# Tuning a minibinder against a SnoaL-like domain

One loop phenylalanine in the target, a SnoaL-like domain-containing protein from Pseudomonadota, meets both ends of this 80-residue helical minibinder. The surrounding site mixes hydrophobic side chains with histidines, tyrosines and charged groups.

Target: MSDDLQARVERLEARIHELEAIEGVRSAILDYALAHDCGQSDRVADLFTEQAQLDITGFSPDLDTTIKGREAIRAMYTALDKQYDNNPPFKHMVTNCHVTLESETAVAVTYLHQWGGPRTDAGPGGELYQDRLELESDGQWRFAHKRIVSTSTQTVGDAVSNDLTVGSE

Starting binder: MSRSENVRRVLRLAKEELKKVDKNGKYKKLIKQIQKLLDNDDEDYTEDEMKEALKVLAKAKKELESEGVNTAAIFANLVQ

Structure prediction before any mutation:
């Protein structure tokens, strides 16, 4: 009886754990968007690991920026939110979140676009999030590496294929 | 918010930081270039104006960094 009731229960439990992991990753990405829109920079920072890296790229090489560490990331979002008196006008619309699990890590690619803004002179602006997340000991999935990549002047294929592969690092 | 308005917001922030570090008029020309890009904010930038704006922003970023300014929060306004 290699396929008895106990074996089926174990397979179902493994499947549930995988689904819960995917949900936890997607929840972290959604929480980032909501916390950011609410000007809650401490909540945004808590979604990053202590040694996290944040990259901002895709406009031109001269404008590429890297921020290392949760506390530097907190400081950046705090300063950004203060420009709007902690009430920013942004509405992050995150969609198409594709998740790949690798044990206790995950890679996700997410589309970001602004909802309700005026038309642009070059068409709608867009970004991708290219994220690597880790499940930490408190049960929270956190960003170990977040790349925010402009796609307004390049294809998604070019934006993604140059910098991330499934299981990179 | 349109891409032109996002770029204008960054131009305004960069201008104000350049003014804070400008002791001897060193950045007077760069500040004037930024102000010219800001002067008609009711219209979206053309492709040529956008290219010029991004060039001016790259120069501003480099000059601010040379003055020891942490520019991450300013230039984060280009993305969300």
């Amino acid at each position: 009886m290699s396929d008895d009731l106990q074996a089926r229960v174990e397979r179902l439990e493994a499947r549930i754990h995988e689904l819960e992991a995917i949900e936890g990753v997607r929840s972290a990405i959604l929480d980032y968007a909501l916390a950011h829109d609410c000007g809650q920079s401490d909540r945004v920072a808590d979604l990053f690991t202590e040694q996290a890296q944040l990259d901002i790229t895709g406009f031109s090489p001269d404008l590429d920026t890297t921020i290392k560490g949760r506390e530097a990331i907190r400081a950046m979002y705090t300063a950004l939110d203060k420009q709007y008196d902690n009430n920013p006008p942004f509405k992050h619309m995150v969609t198409n979140c594709h998740v790949t699990l690798e044990s206790e890590t995950a890679v996700a690619v997410t589309y970001l676009h602004q909802w309700g803004g005026p038309r642009t002179d070059a068409g709608p602006g867009g970004e991708l999030y290219q994220d690597r997340l880790e499940l930490e000991s408190d049960g929270q999935w956190r960003f170990a590496h977040k790349r925010i990549v402009s796609t307004s002047t390049q294809t998604v294929g070019d934006a993604v294929s140059n910098d991330l592969t499934v299981g990179s690092e | 918010m349109s891409r032109s308005e996002n770029v204008r917001r960054v131009l305004r922030l960069a201008k104000e930081e350049l003014k804070k570090v400008d002791k001897n008029g060193k950045y007077k020309k760069l500040i004037k270039q930024i102000q010219k890009l800001l002067d008609n904010d009711d219209e979206d930038y053309t492709e040529d104006e956008m290219k010029e704006a991004l060039k001016v922003l790259a120069k501003a970023k480099k000059e601010l960094e040379s003055e020891g300014v942490n520019t991450a929060a300013i230039f984060a306004n280009l993305v969300q």

That phenylalanine is target F59. All structures are computed, and each change in binding is a model's estimate of the variant's interface rather than a measurement. Mutations are always in the binder, and each candidate is built from and compared with the current lead.

## 1. K61W

K61, in binder helix 3, rests against target L63. Tryptophan here is predicted to be damaging. It still reaches L63, but binder Q80 loses a backbone hydrogen bond to target H36. The local contacts offer no clear explanation, and the starting design stays.

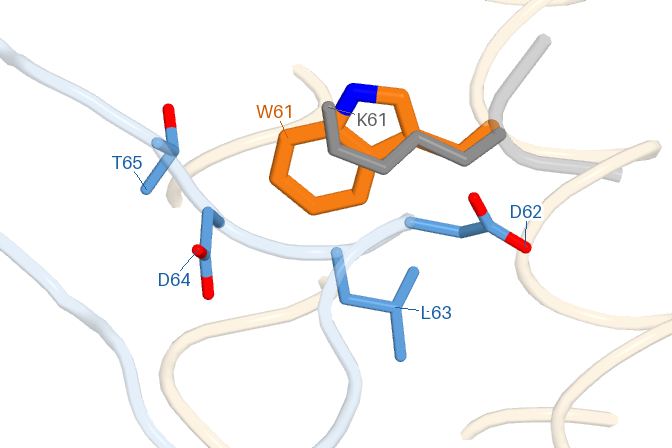
K61W beside target D62, L63, D64 and T65, with the old side chain gray, the new one orange and target residues blue. These views use one predicted model apiece and draw its polar contacts as dashes; the text goes by what most predictions agree on, which may be fewer bonds.

## 2. E5D and N6K

In helix 1, E5 has no lasting target contact and N6 only grazes target Q114. The pair is predicted to be advantageous and becomes the current lead. D5 forms a salt bridge with target R119, and K6 another with target E127. Complementary charges probably help, though this candidate cannot divide the credit.

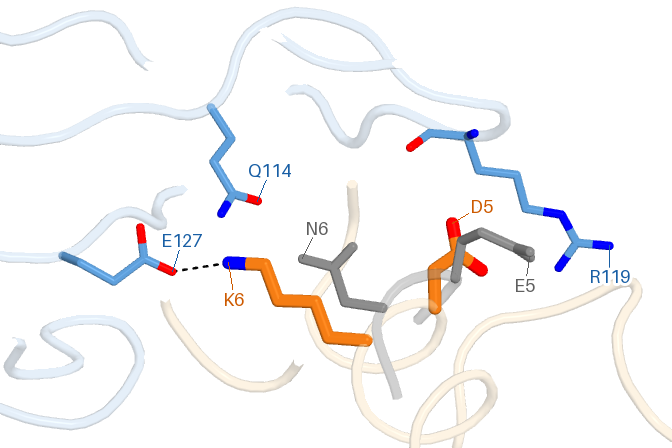
E5D and N6K with target Q114, R119 and E127.

## 3. I74R and F75L

In helix 4, I74 brushes target Q83 and F75 lies against target L63. Changing both is predicted to be severely damaging. The new residues keep those partners, while binder M1, L13 and A58 each lose a contact. Disturbed packing within the binder could be responsible, through either mutation.

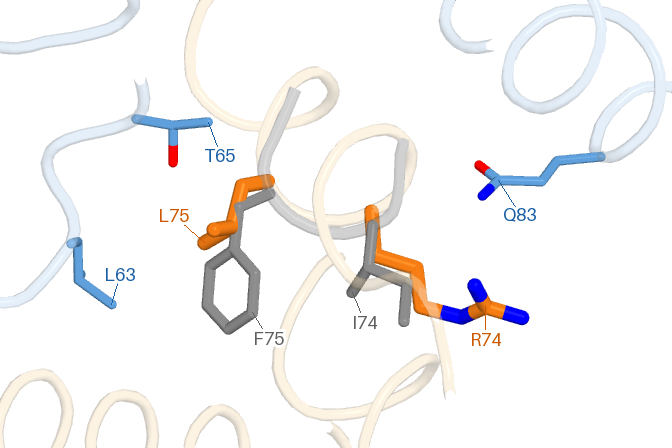
I74R and F75L near target L63, T65 and Q83.

## 4. V79Q

V79, in the binder's tail, nestles among target I56, E127, I148 and S150. Glutamine is predicted to be tolerated, with no real change, so the current lead stands. Q79 keeps those contacts and hydrogen-bonds to the backbone of target T57 and I148. The new bonds may only repay the cost of stripping water from an amide.

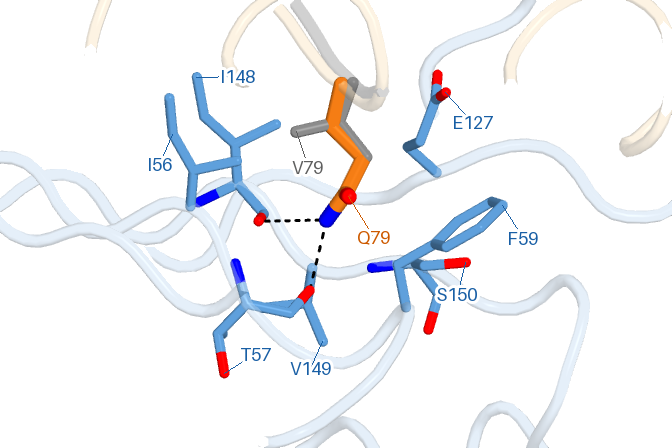
V79Q among target I56, T57, E127, I148 and S150.

## 5. Q80H

The terminal Q80 touches target H36, L80, F90 and H92, and its backbone hydrogen-bonds to target Y32 and Y129. The prediction for histidine is neutral: tolerated, but not adopted. H80 retains those backbone bonds and adds bonds to target Y84 and H92, perhaps offset by contacts lost at binder L13, K61 and A73.

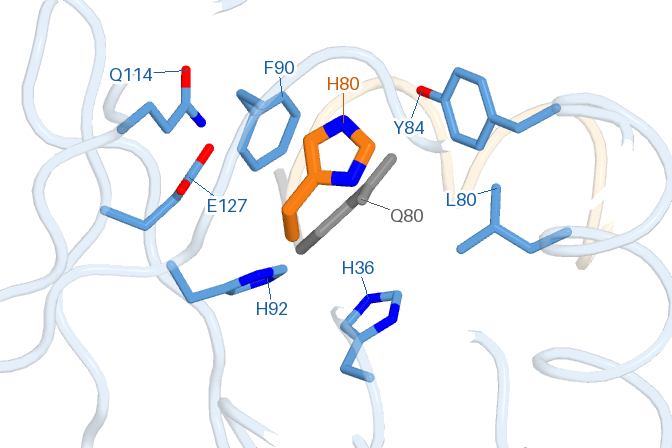
Q80H with target H36, Y84, F90 and H92.

## 6. R3I and D41V

R3, in helix 1, leans on target F59 and T153, while the backbone of binder loop residue D41 bonds to target R119. These mutations are predicted to be tolerated, without gain, and are left behind. I3 contacts target F59 and S152, and V41 has no steady partner. Nonpolar contact with F59 may be much of what position 3 supplies.

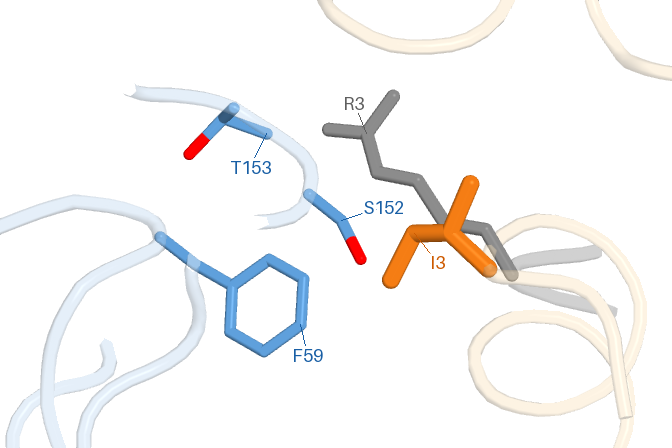
R3I beside target F59, S152 and T153.

## 7. A76D

A76, in helix 4, sits against target M76. Aspartate is predicted to be damaging. D76 touches target I56 as well as M76, so the likely cost is a charge pressed against hydrophobic side chains that cannot compensate it.

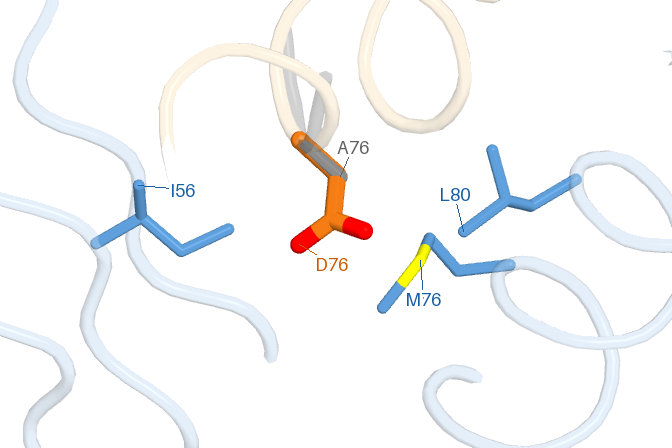
A76D with target I56, M76 and L80.

## 8. M1E and F75Q

The binder's first residue, M1, contacts target F90, and its F75 contacts target L63. Together the mutations have a damaging predicted effect. E1 only skims target Q114, P118 and nearby residues, and Q75 hardly reaches target L63 and T65. Two hydrophobic contacts fade, and either could explain the result.

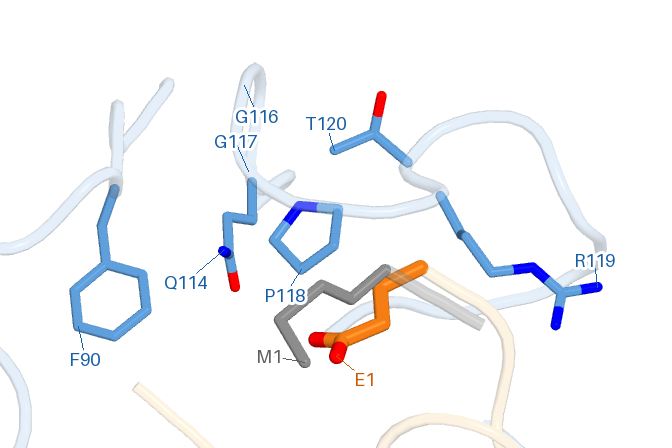
M1E near target F90, Q114 and P118.

## 9. K6V and V79A

K6 pairs with target E127, while V79 touches target I56, E127, I148 and S150. This combination is predicted to be advantageous and takes over as the current lead. V6 gives up the salt bridge and just brushes target F59. Binder A79 keeps target E127 and I148, and the neighbouring Q80 regains its backbone bond to target H92. A smaller side chain may let the tail settle better, although the two effects are not separated here.

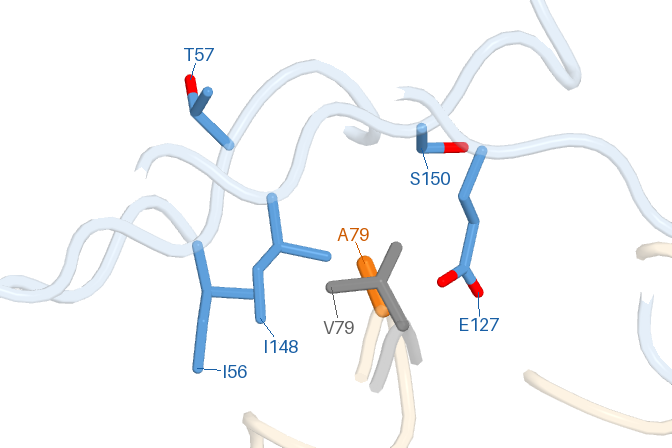
V79A among target I56, E127, I148 and S150.

## 10. D5S and A73V

D5 has no stable contact in the current lead. A73, in helix 4, touches target A79 and L80, with a backbone bond to target Q83. The double mutation is predicted to be damaging. S5 grazes target P118, while V73 shifts to target M76 and A79 and loses the Q83 bond. A beta-branched residue may fit this helical position poorly.

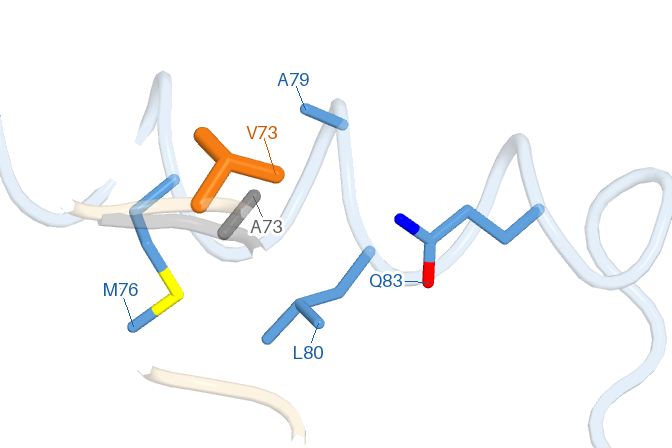
A73V with target M76, A79, L80 and Q83.

## 11. D5G and A73T

The same positions change again: the unengaged D5, and A73 against target A79, L80 and Q83. The predicted effect is damaging. G5 finds no partner, and T73 keeps the packing but not the Q83 bond. Glycine and threonine both favor helices less than the residues they replace, so either could contribute.

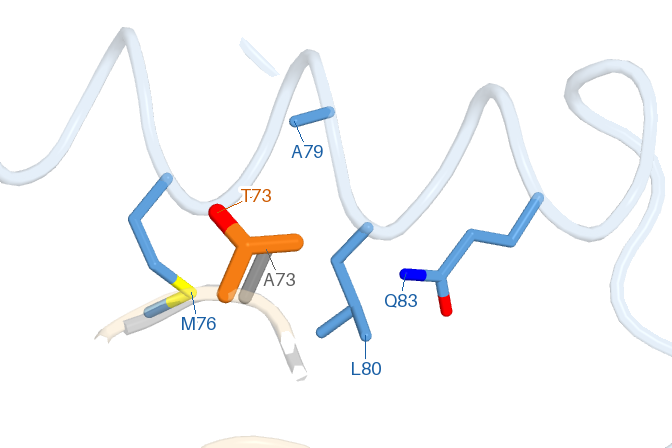
A73T with target M76, A79, L80 and Q83.

## 12. V6K

V6 makes only glancing contact with target F59. Returning to lysine is predicted to be advantageous, giving a new current lead. The salt bridge to target E127 reappears, a likely source of the gain, and binder R3 bonds to target S150. This design differs from candidate 2 only by V79A, so that alanine also earns credit of its own.

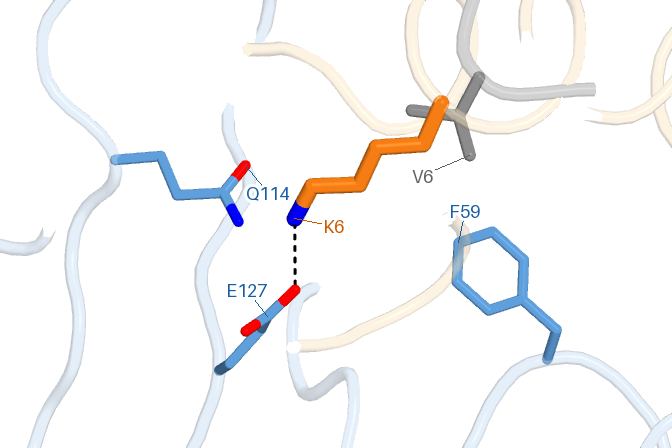
V6K near target F59, Q114 and E127.

## 13. E47D and Q80P

E47, in helix 3, has no persistent target contact. Q80 now hydrogen-bonds to target Y32, H92, E127 and Y129 through its backbone, and to target H36 and Y84 through its side chain. Replacing both is predicted to be damaging. D47 stays unengaged, while P80 touches target F90 and Q114 and keeps only the H92 bond. Proline's rigid ring and lack of donors probably break up the network, though E47D is not tested alone.

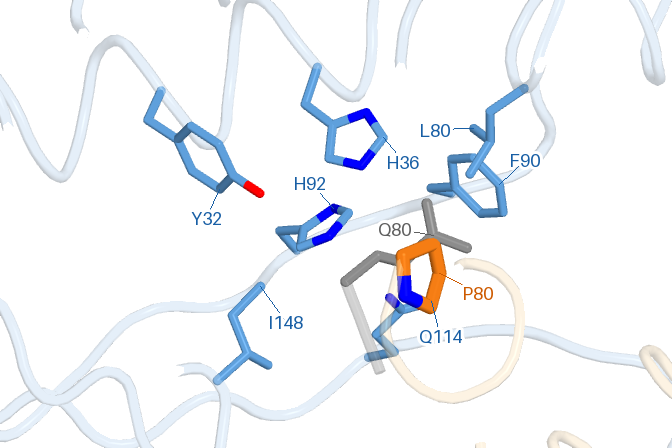
Q80P among target Y32, H36, F90, H92 and Q114.

## 14. D5A and R9H

D5 now touches target P118 and pairs with target R119, while R9, a turn along helix 1, lies on target Y84. In the prediction, these mutations are damaging. A5 loses both contacts, and H9 hydrogen-bonds to Y84. That bond may not make up for the missing salt bridge and arginine packing.

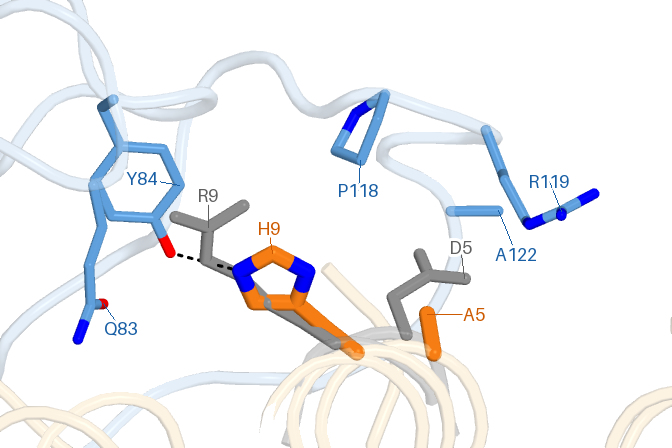
D5A and R9H with target Y84, P118 and R119.

## 15. A76Y

A76 fits against target M76 and L80. Tyrosine is predicted to be damaging, even though it hydrogen-bonds to target Y32 and H36 and reaches target I56, Y77 and I148. Binder Q80 loses its own bond to Y32, suggesting that the ring competes with the tail for the same pocket.

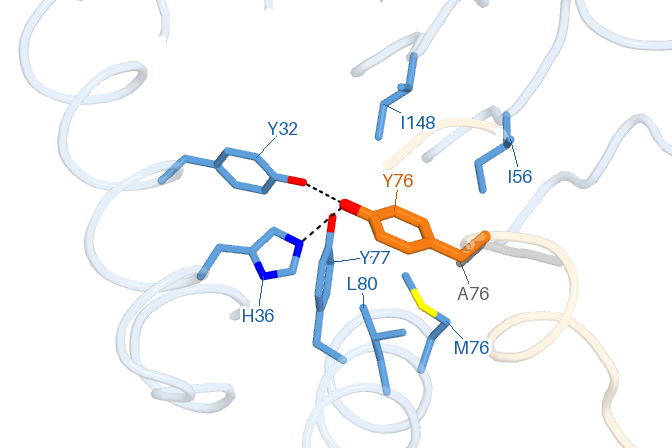
A76Y among target Y32, H36, I56, M76, Y77 and I148.

## 16. K61V

K61 still lies along target L63. Valine is predicted to be strongly damaging. V61 has no steady target contact, and binder A58 parts from target D62. Lysine's long, flexible chain may suit this spot better than either a short branched residue or the bulky tryptophan of candidate 1.

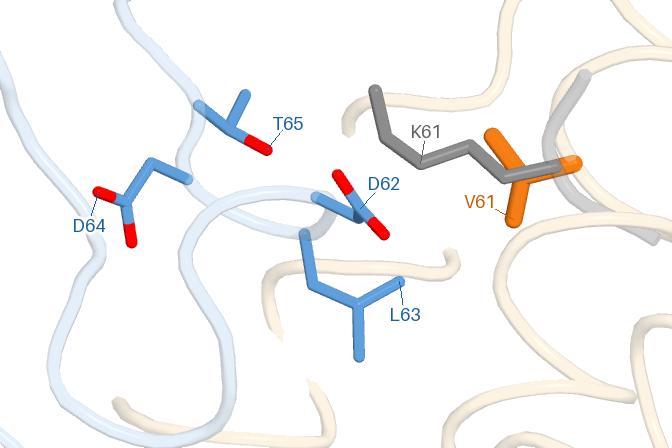
K61V beside target D62, L63, D64 and T65.

## 17. L78A and Q80V

L78, in helix 4, spans target F59 and L63, while Q80 holds its polar network around target H36 and H92. The predicted damage from this pair is large. A78 reaches only F59. V80 moves against target M76 and Y77, with backbone bonds only to target H92 and Q114. Losing hydrophobic packing and hydrogen bonds together plausibly explains the drop.

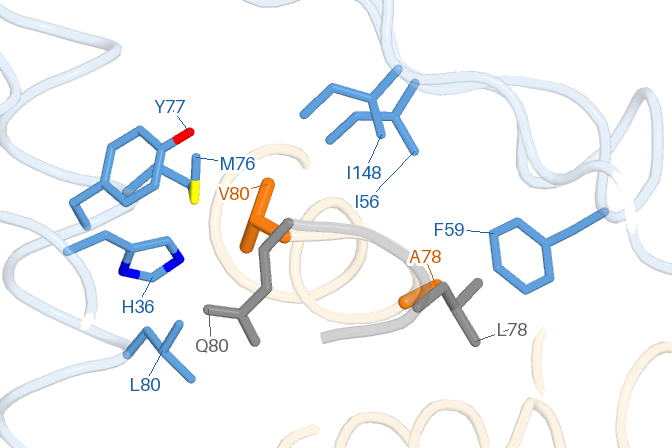
L78A and Q80V with target H36, F59, M76 and Y77.

## The resulting design

Candidate 12 is the best overall. It carries E5D, N6K and V79A, and its predicted interface is confident and far better than the starting one.

Final binder: MSRSDKVRRVLRLAKEELKKVDKNGKYKKLIKQIQKLLDNDDEDYTEDEMKEALKVLAKAKKELESEGVNTAAIFANLAQ

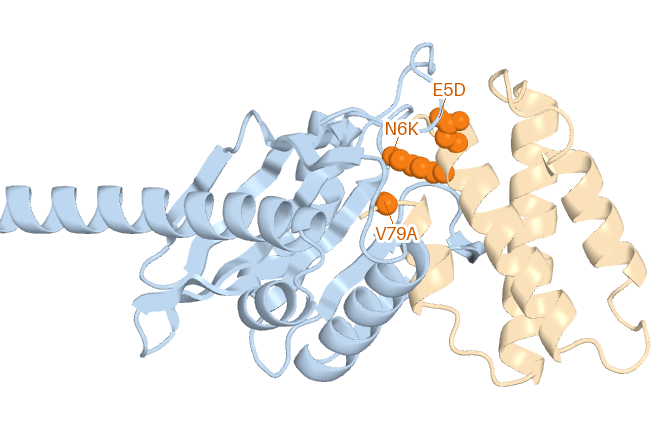
The final complex, with the target pale blue, the binder pale orange and the side chains changed by E5D, N6K and V79A as orange spheres.

## What this target wants

The predictions favor complementary charges on binder helix 1: lysine at position 6 for target E127 and, less certainly, aspartate at 5 for target R119.

They also favor keeping target F59 and L63 covered. Binder L78 spans both, while F75 and the long chain of K61 lie on L63. Of these three, only K61 is tested alone.

Alanine is preferred at binder positions 76 and 79, and possibly 73. At position 80, glutamine or histidine suits the polar pocket around target Y32, Y84, H92 and Y129. Binder N77 bonds to target Q83 and Y84 but is never varied.

The predictions argue against aspartate or a large ring at binder position 76, and against valine or tryptophan at 61. Paired mutations also cast doubt on beta-branching at 73 and on proline or valine at 80. Extra contacts bring no assured predicted gain, especially when they come at the expense of the tail's hydrogen bonds.